User: How does a small helical protein grip a surface where exposed leucines, isoleucines, methionines and a tryptophan lie among charged and polar side chains? The target is ATP synthase subunit delta from Paracholeplasma, and the binder is a 68-residue minibinder.

Target: MKRDKYLKALLEIAKEKNKLDLFIIEFEALKQLLDQNSDWLKMISLPSIATSKKEEMIKSIGFDEDFSSFLIRLVLDGLIESYNQLFIEWMIMARRSQKVAYVGLYSAKTLTEAQKTVLERLVKPYLGGLTVEFYTVIDENLISGVKVIYQSQSLDGSLAYELKELESLI

Starting binder: QSPLEAFADFHEEVMEANGDSPEFKDKDPTEFYESAESFMKEAVKRVKKLKKKRSGKGKKSKKKDDDE

Computed backbone of the complex, before any changes:
């Protein structure tokens, strides 16, 4: 709910001020930084720390002022812990406005470039003519094959027939 | 305000809260501070690199165009 509102607001600002590519790059940098060190995230999330101190520290990193404001809202509302999922949802929205489908490939083993090329051709007709950009996740709990996820929902429901075909080819 | 000054102000707030906070009872505040400071240094460095790439984009784009 609030997460959706903040992402939509970021997208609207990005379109209005022509900052879409900038916010993609900055959000990717933020995700990579948080992946490497979660202690800062724990520290900035402490409720006993004054709001103004949190804002000052976040602004000092040097991100774009609108992206900094977005990050501050995430921190103050306790949403920044979900930064991985927020990043995926942001990329789906941002890339869609660029006519690109940001599609997740979940597999037990690393996919080869040849396998990704086959998957792109199989999936593309079901994405309304959008160009496909894959992100990959290794999920060792998968027995075999590839799980295809788009827009965080029902790829099993909306692509069930296509997923069964893909599983028989892989 | 510089990133280190902003972080020093934030650190002071954390240490004041840490004195009585149960969240920090089992933690070494020095290690926690050093870890968070390392994040700030890397974040500032990373964003500076992004800004350099953007202001040098014309140069790199010109270089890339020449290669193609």
């Amino acid at each position: 709910m609030k997460r959706d509102k903040y992402l939509k607001a970021l997208l609207e600002i990005a379109k209005e001020k022509n900052k879409l590519d900038l916010f993609i790059i900055e959000f990717e940098a933020l995700k990579q930084l948080l992946d490497q060190n979660s202690d800062w995230l724990k520290m900035i999330s402490l409720p006993s720390i004054a709001t103004s101190k949190k804002e000052e520290m976040i602004k000092s990193i040097g991100f774009d002022e609108d992206f900094s404001s977005f990050l501050i809202r995430l921190v103050l509302d306790g949403l920044i812990e979900s930064y991985n999922q927020l990043f995926i949802e942001w990329m789906i929205m941002a890339r869609r406005s660029q006519k690109v489908a940001y599609v997740g490939l979940y597999s037990a083993k690393t996919l080869t470039e040849a396998q990704k090329t086959v998957l792109e051709r199989l999936v593309k007709p079901y994405l309304g003519g959008l160009t496909v950009e894959f992100y990959t996740v290794i999920d060792e709990n998968l027995i075999s094959g590839v799980k295809v996820i788009y827009q965080s929902q029902s790829l099993d429901g909306s692509l069930a027939y296509e997923l069964k075909e893909l599983e028989s080819l892989i | 305000q510089s990133p280190l000054e902003a972080f020093a102000d934030f650190h002071e707030e954390v240490m004041e809260a840490n004195g009585d906070s149960p969240e920090f009872k089992d933690k070494d505040p020095t290690e926690f501070y050093e870890s968070a400071e390392s994040f700030m240094k890397e974040a500032v460095k990373r964003v500076k690199k992004l800004k350099k790439k953007r202001s040098g984009k014309g140069k790199k784009s010109k270089k890339k165009d020449d290669d193609e």

Reply: It has to cover the greasy groups while leaving polar ones with water or a partner. All structures and binding effects here are computed, not measured. The starting binder uses two helices: the first lies against target M43, I49 and M57, and the second runs from target W40 past L33 and I61 to L22. Each mutant is built on the best design so far and compared with it.

User: How does F39M affect the predicted favourability of binding?

Reply: It goes down. Binder F39, in the second helix, packs against target L33, L34, N37 and W40. Methionine reaches only target Q32 and L33, and the binder shifts its pose. A flexible chain probably cannot fill the space as the broad ring does, so F39 stays.

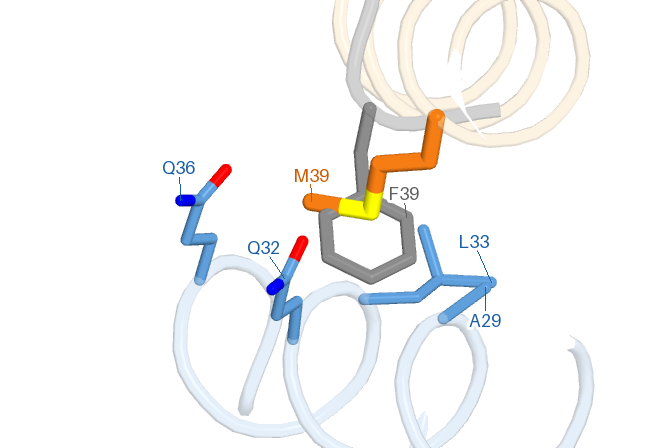
F39M near target A29, Q32, L33 and Q36, with the old binder laid onto the new pose; the old side chain is gray, the new orange and the target blue. Dashes in these pictures mark polar contacts in a single prediction; the text counts only contacts that most of the models share.

User: Any binding penalty from H11F?

Reply: None; the prediction is a bonus. Histidine at this first-helix position only grazes target M43, whereas phenylalanine packs against it. A nonpolar ring suits methionine's greasy side chain, which plausibly outweighs the loss of a hydrogen bond between binder S35 and target N37. H11F is carried forward.

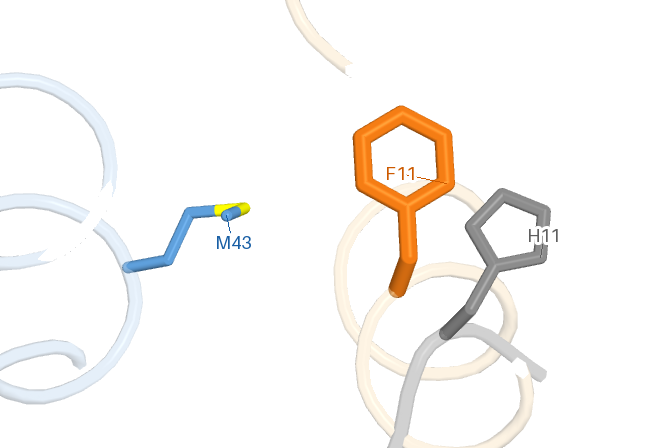
H11F beside target M43.

User: True or false: K62L would outperform the best design so far.

Reply: False, the two are predicted to tie. Position 62 lies in the binder's charged tail, where neither lysine nor leucine makes lasting contact with the target. K62 stays.

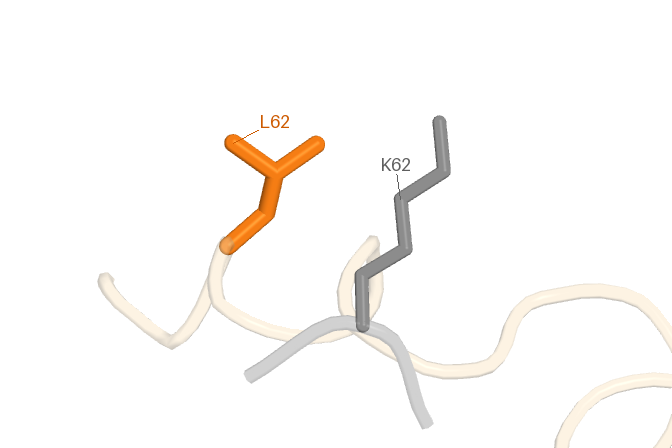
K62L, with the old binder laid onto the new pose and no target residue near enough to draw.

User: Does N18H tend to improve or spoil binding?

Reply: It is predicted to improve it. In the first helix, binder N18 touches target L46 and hydrogen-bonds to S48. Histidine keeps the L46 contact, adds target P47 and I49, and bonds to the P47 backbone instead. A ring that both packs and hydrogen-bonds seems suited to this partly greasy target loop. N18H is kept.

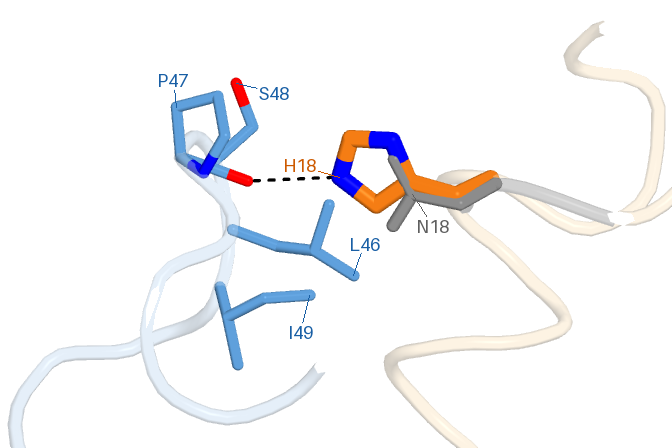
N18H beside target L46, P47, S48 and I49.

User: Does A6I damage the interface?

Reply: No, predicted binding holds. Alanine in the first helix sits just at the edge of target E56, M57 and S60, and isoleucine packs against E56 and M57. Meanwhile binder H18 trades target P47 for a hydrogen bond to S48. With no net benefit, A6 stays.

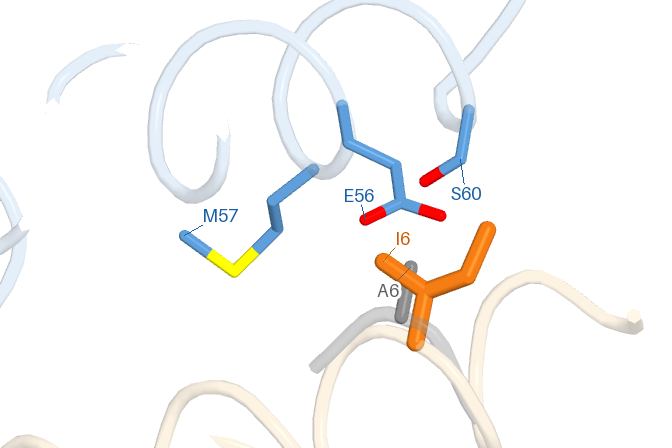
A6I beside target E56, M57 and S60.

User: True or false: E42L+R46E would cost the binder some binding.

Reply: False; binding is retained in the prediction. In the second helix, L42 packs on target L33, which glutamate only brushed. E46, however, gives up arginine's contact with target A29 and its hydrogen bond to Q32. The effects may cancel, or both may be small. Neither substitution is kept.

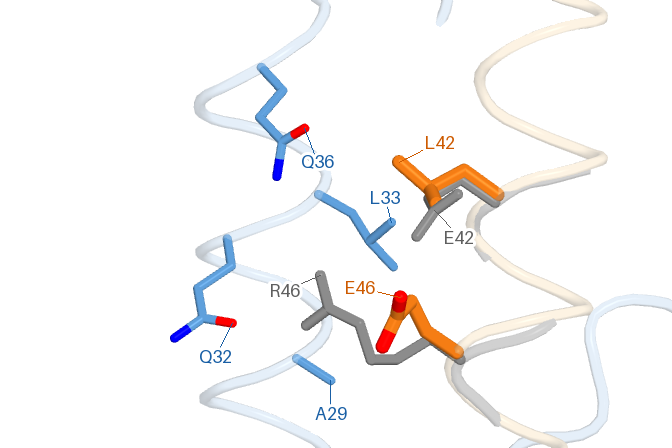
E42L+R46E beside target A29, Q32, L33 and Q36.

User: What does A6Y+F7I do to the favourability of binding?

Reply: It is predicted to go down. Binder Y6 packs on target E56 and S60, and I7 still touches target M43 and M57, as phenylalanine did. Nearby, binder F11 loses M43. Disturbed packing around that methionine could be responsible, but neither substitution can be blamed alone, and both are dropped.

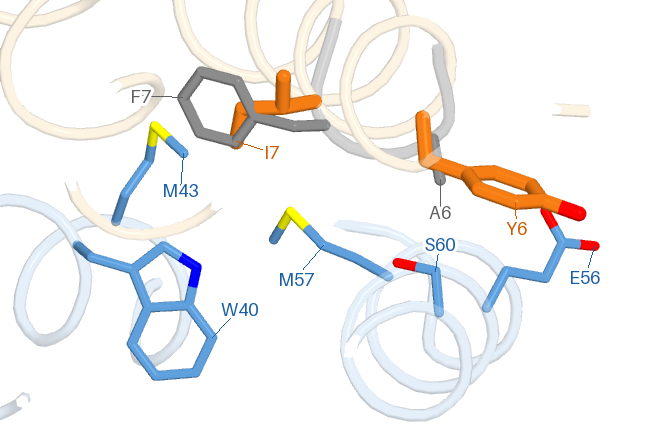
A6Y+F7I among target W40, M43, E56, M57 and S60.

User: Is there a binding penalty from D9S+F39K?

Reply: Yes, a large predicted penalty. Binder S9, in the first helix, gains a hydrogen bond to target K53. K39 keeps only target N37, abandoning L33, L34 and W40. Putting a charge where a ring covered hydrophobic surface is the likelier cause, given F39M, though the pair does not isolate it. Neither is kept.

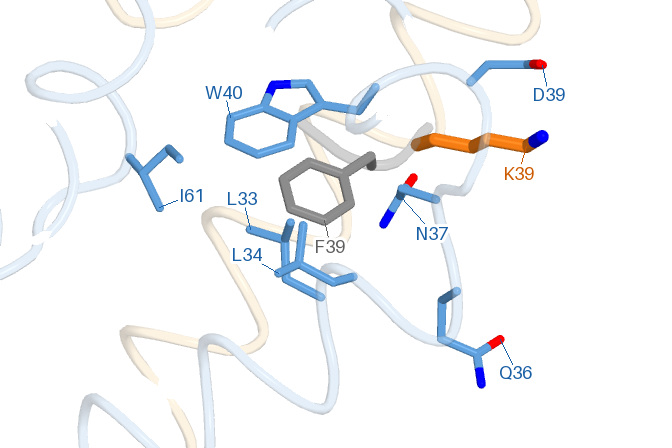
F39K among target L33, L34, Q36, N37, D39, W40 and I61.

User: True or false: A43L would bind better than the best design so far.

Reply: False, it is predicted to underperform. Binder A43, in the second helix, touches target L33 and I61; leucine keeps both and adds L30 and F63. Far away, binder H18 loses target P47, but that also happens with A6I, which ties. The contacts do not explain the decline, and A43 stays.

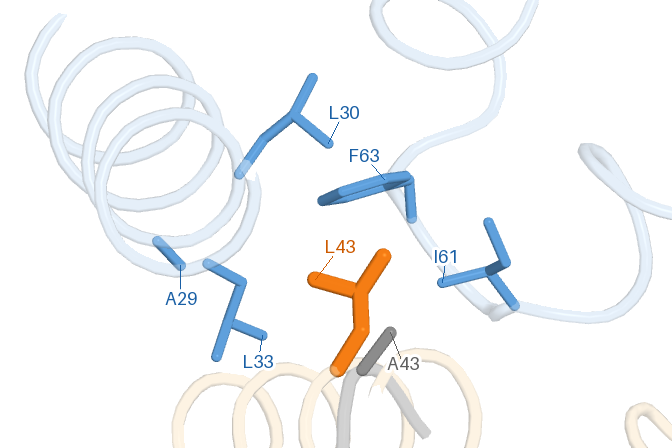
A43L among target A29, L30, L33, I61 and F63.

User: Does F10I help or spoil binding?

Reply: It tends to spoil it in the prediction. Binder F10, in the first helix, spans target M43, I44, I49, K53, K54 and M57. Isoleucine misses I44 and K54, and binder E13 loses its hydrogen bond to the target A50 backbone, though it gains a salt bridge to K53. This recess appears to need the ring's reach, so F10 stays.

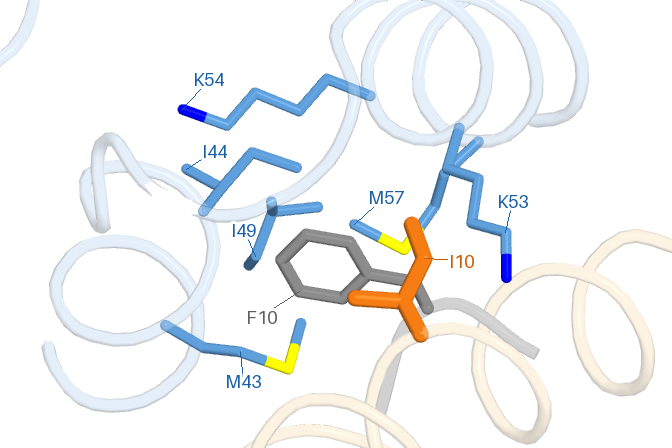
F10I among target M43, I44, I49, K53, K54 and M57.

User: Does F32L+L50I harm the interface?

Reply: No, predicted binding benefits. Both positions are in the second helix. Binder L32 keeps target M43 but drops phenylalanine's contact with the acidic D39, while I50 packs on target I25 as leucine did. Binder F24 gains target M43 as F7 loses it, and H18 bonds to target S48 instead of P47. Repacking around M43 may help, but neither substitution earns the credit alone. Both are carried forward.

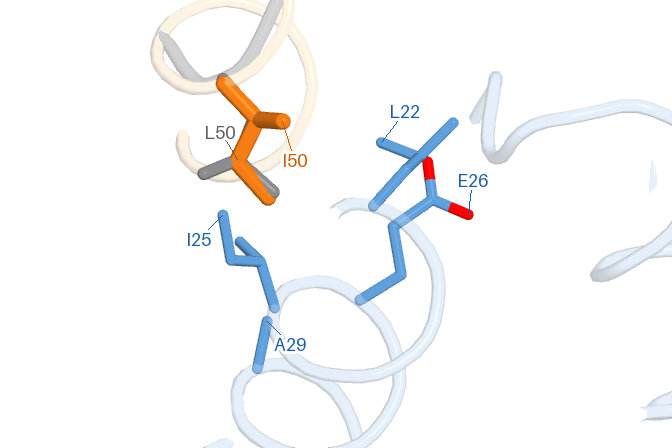
L50I beside target L22, I25, E26 and A29.

User: True or false: A6I+A43L would now cost some binding.

Reply: False; predicted binding is retained. Binder I6 adds target E56 to alanine's M57 contact, and L43 extends from target I61 to L30, L33 and F63. The earlier A43L penalty is not apparent, perhaps because of I6 or the changed background. The added contacts again bring no advantage, so both alanines stay.

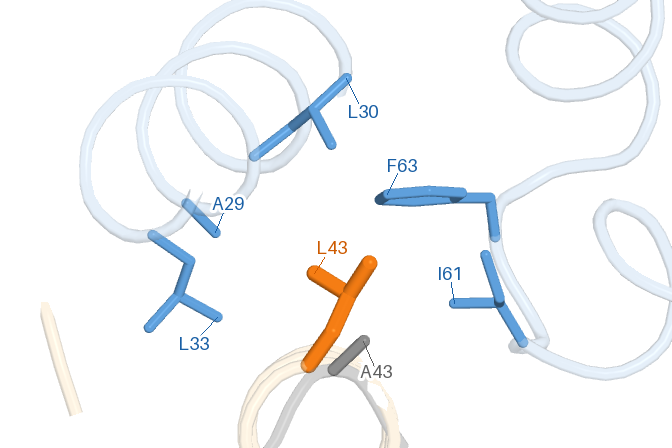
A43L among target A29, L30, L33, I61 and F63.

User: How does P3K affect the favourability of binding?

Reply: The prediction has it going down. Proline at the start of the first helix rests on target S60, which lysine scarcely reaches. Binder A6 also loses target M57, and binder V14 loses target L46 and I49. The rigid proline may help seat this helix, and it stays.

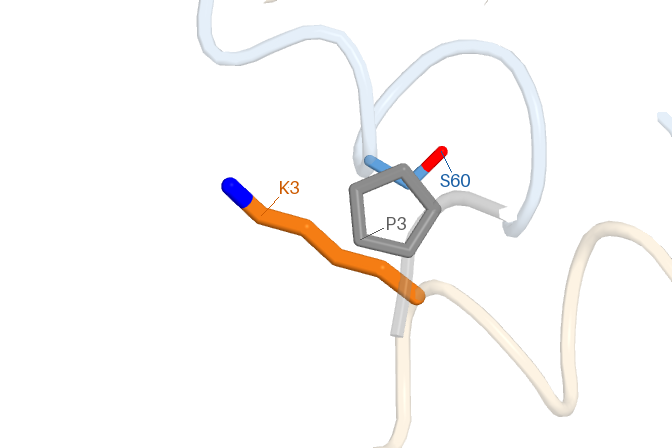
P3K beside target S60.

User: Does M40Y+I50R carry a binding penalty?

Reply: Yes, the predicted penalty is large. Binder M40, in the second helix, packs on target W40, M57 and I61. Tyrosine loses W40 and hydrogen-bonds to target S60, while binder P3, A6 and A43 lose contacts. R50 keeps target I25, adds L22 and forms a salt bridge with E26. A rigid ring may fit poorly where methionine could bend, but arginine could share the blame. Both are dropped.

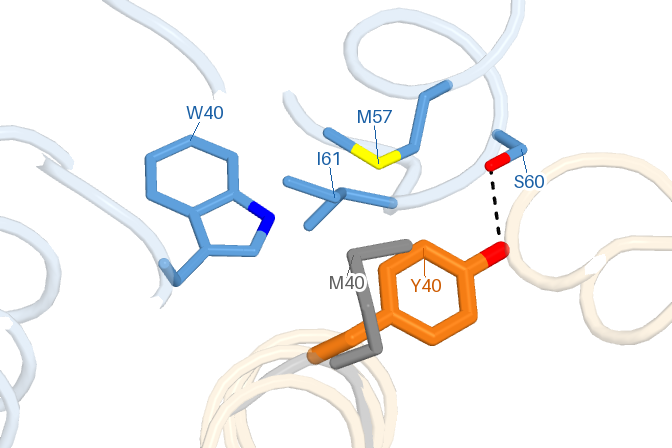
M40Y among target W40, M57, S60 and I61.

User: True or false: E13D would outperform the best design so far.

Reply: False, a tie is predicted. The shorter acid in the first helix keeps the contact with target I49 and the salt bridge to K53, but loses the hydrogen bond to the A50 backbone. That bond therefore looks dispensable here. E13 stays.

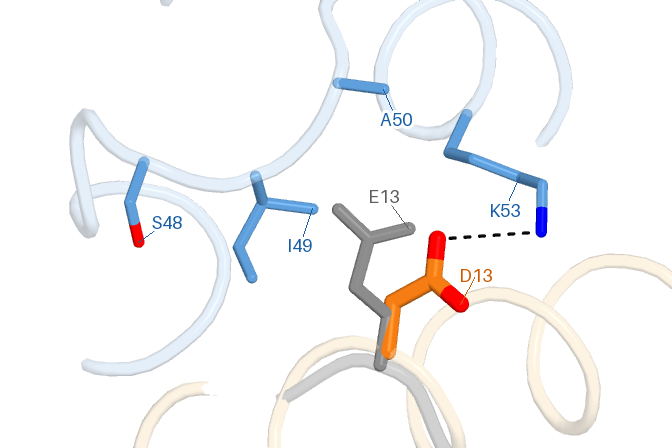
E13D beside target S48, I49, A50 and K53.

User: Does R54V improve or spoil binding?

Reply: It seems to do neither in the prediction. At the far end of the second helix, arginine lies against target L22, which valine hardly reaches. This peripheral contact probably contributes little, and R54 stays.

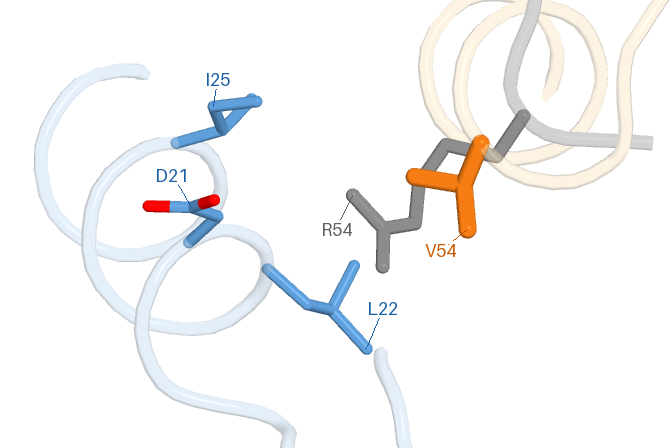
R54V beside target D21, L22 and I25.

User: Does V47Y damage the interface?

Reply: Yes, predicted binding suffers. Binder V47, in the second helix, fits against target G62 and F63; tyrosine keeps only G62. Binder V44 also loses target I61, and binder K51 loses its hydrogen bond to the G62 backbone. The bulky ring probably holds the helix away from this loop, so V47 stays.

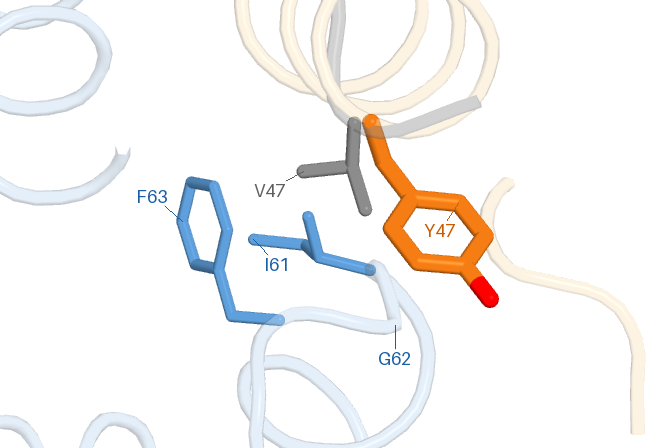
V47Y beside target I61, G62 and F63.

User: True or false: F39H would cost the binder some binding.

Reply: True, binding is predicted to weaken. Histidine touches target Q36 and hydrogen-bonds to N37, but gives up L33, L34 and W40. Like methionine and lysine here, it misses L34 and W40, suggesting that the position needs a ring that is also nonpolar. F39 stays.

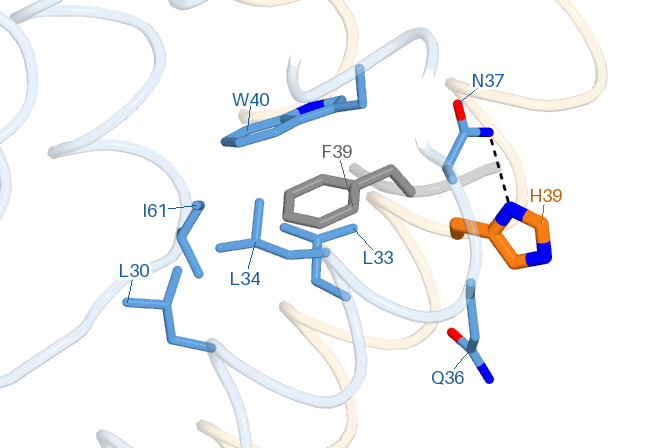
F39H among target L30, L33, L34, Q36, N37, W40 and I61.

User: How does R54Y+K63R affect the favourability of binding?

Reply: It is predicted to be unaffected. Binder Y54 lies on target L22 just as arginine did, and position 63 in the tail has no stable target contact with either side chain. Neither substitution is kept.

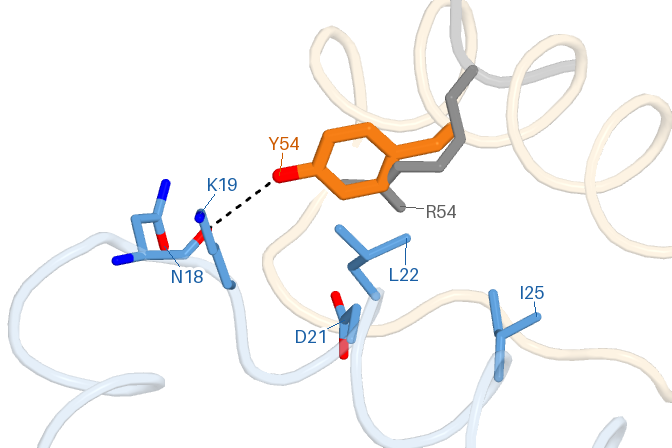
R54Y beside target N18, K19, D21, L22 and I25.

User: Which design comes out best overall?

Reply: The one carrying H11F+N18H+F32L+L50I. It is predicted to bind far better than the starting design, with a confidently modelled interface.

Its sequence: QSPLEAFADFFEEVMEAHGDSPEFKDKDPTELYESAESFMKEAVKRVKKIKKKRSGKGKKSKKKDDDE

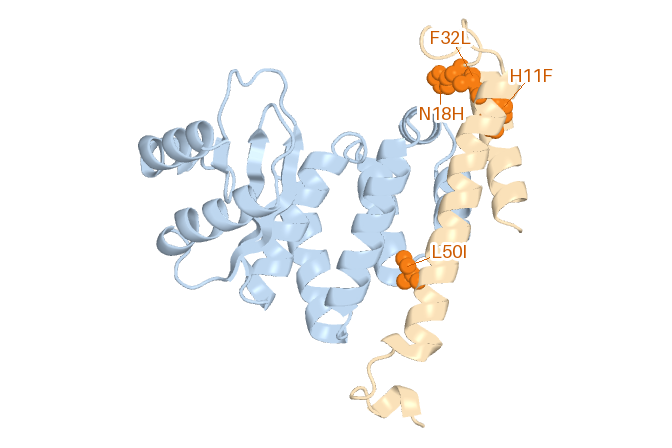
The whole final complex, with the target pale blue, the binder pale orange and the side chains that differ from the start as orange spheres.

User: What does this target want from a binder?

Reply: The predictions favor well-fitted hydrophobic packing, with phenylalanine at binder position 39 against target L33, L34 and W40, at 10 among target M43, I44, I49 and M57, and at 11 on target M43. They favor histidine at 18 beside the target's L46 to I49 loop, proline at 3 against target S60, and a compact valine at 47 against target G62 and F63.

Binder L32 and I50 are supported only as a pair, and the case for a flexible methionine at 40 also rests on a double mutant. Either acid serves at binder position 13, opposite target K53, while position 54 and tail positions 62 and 63 tolerate the substitutions tried.

The predictions argue against polar or flexible replacements for binder F39, a smaller side chain at 10, lysine at 3 and a bulky ring at 47. Extra contact alone is not enough: enlarging binder positions 6 and 43 touches more of the target without improving predicted binding.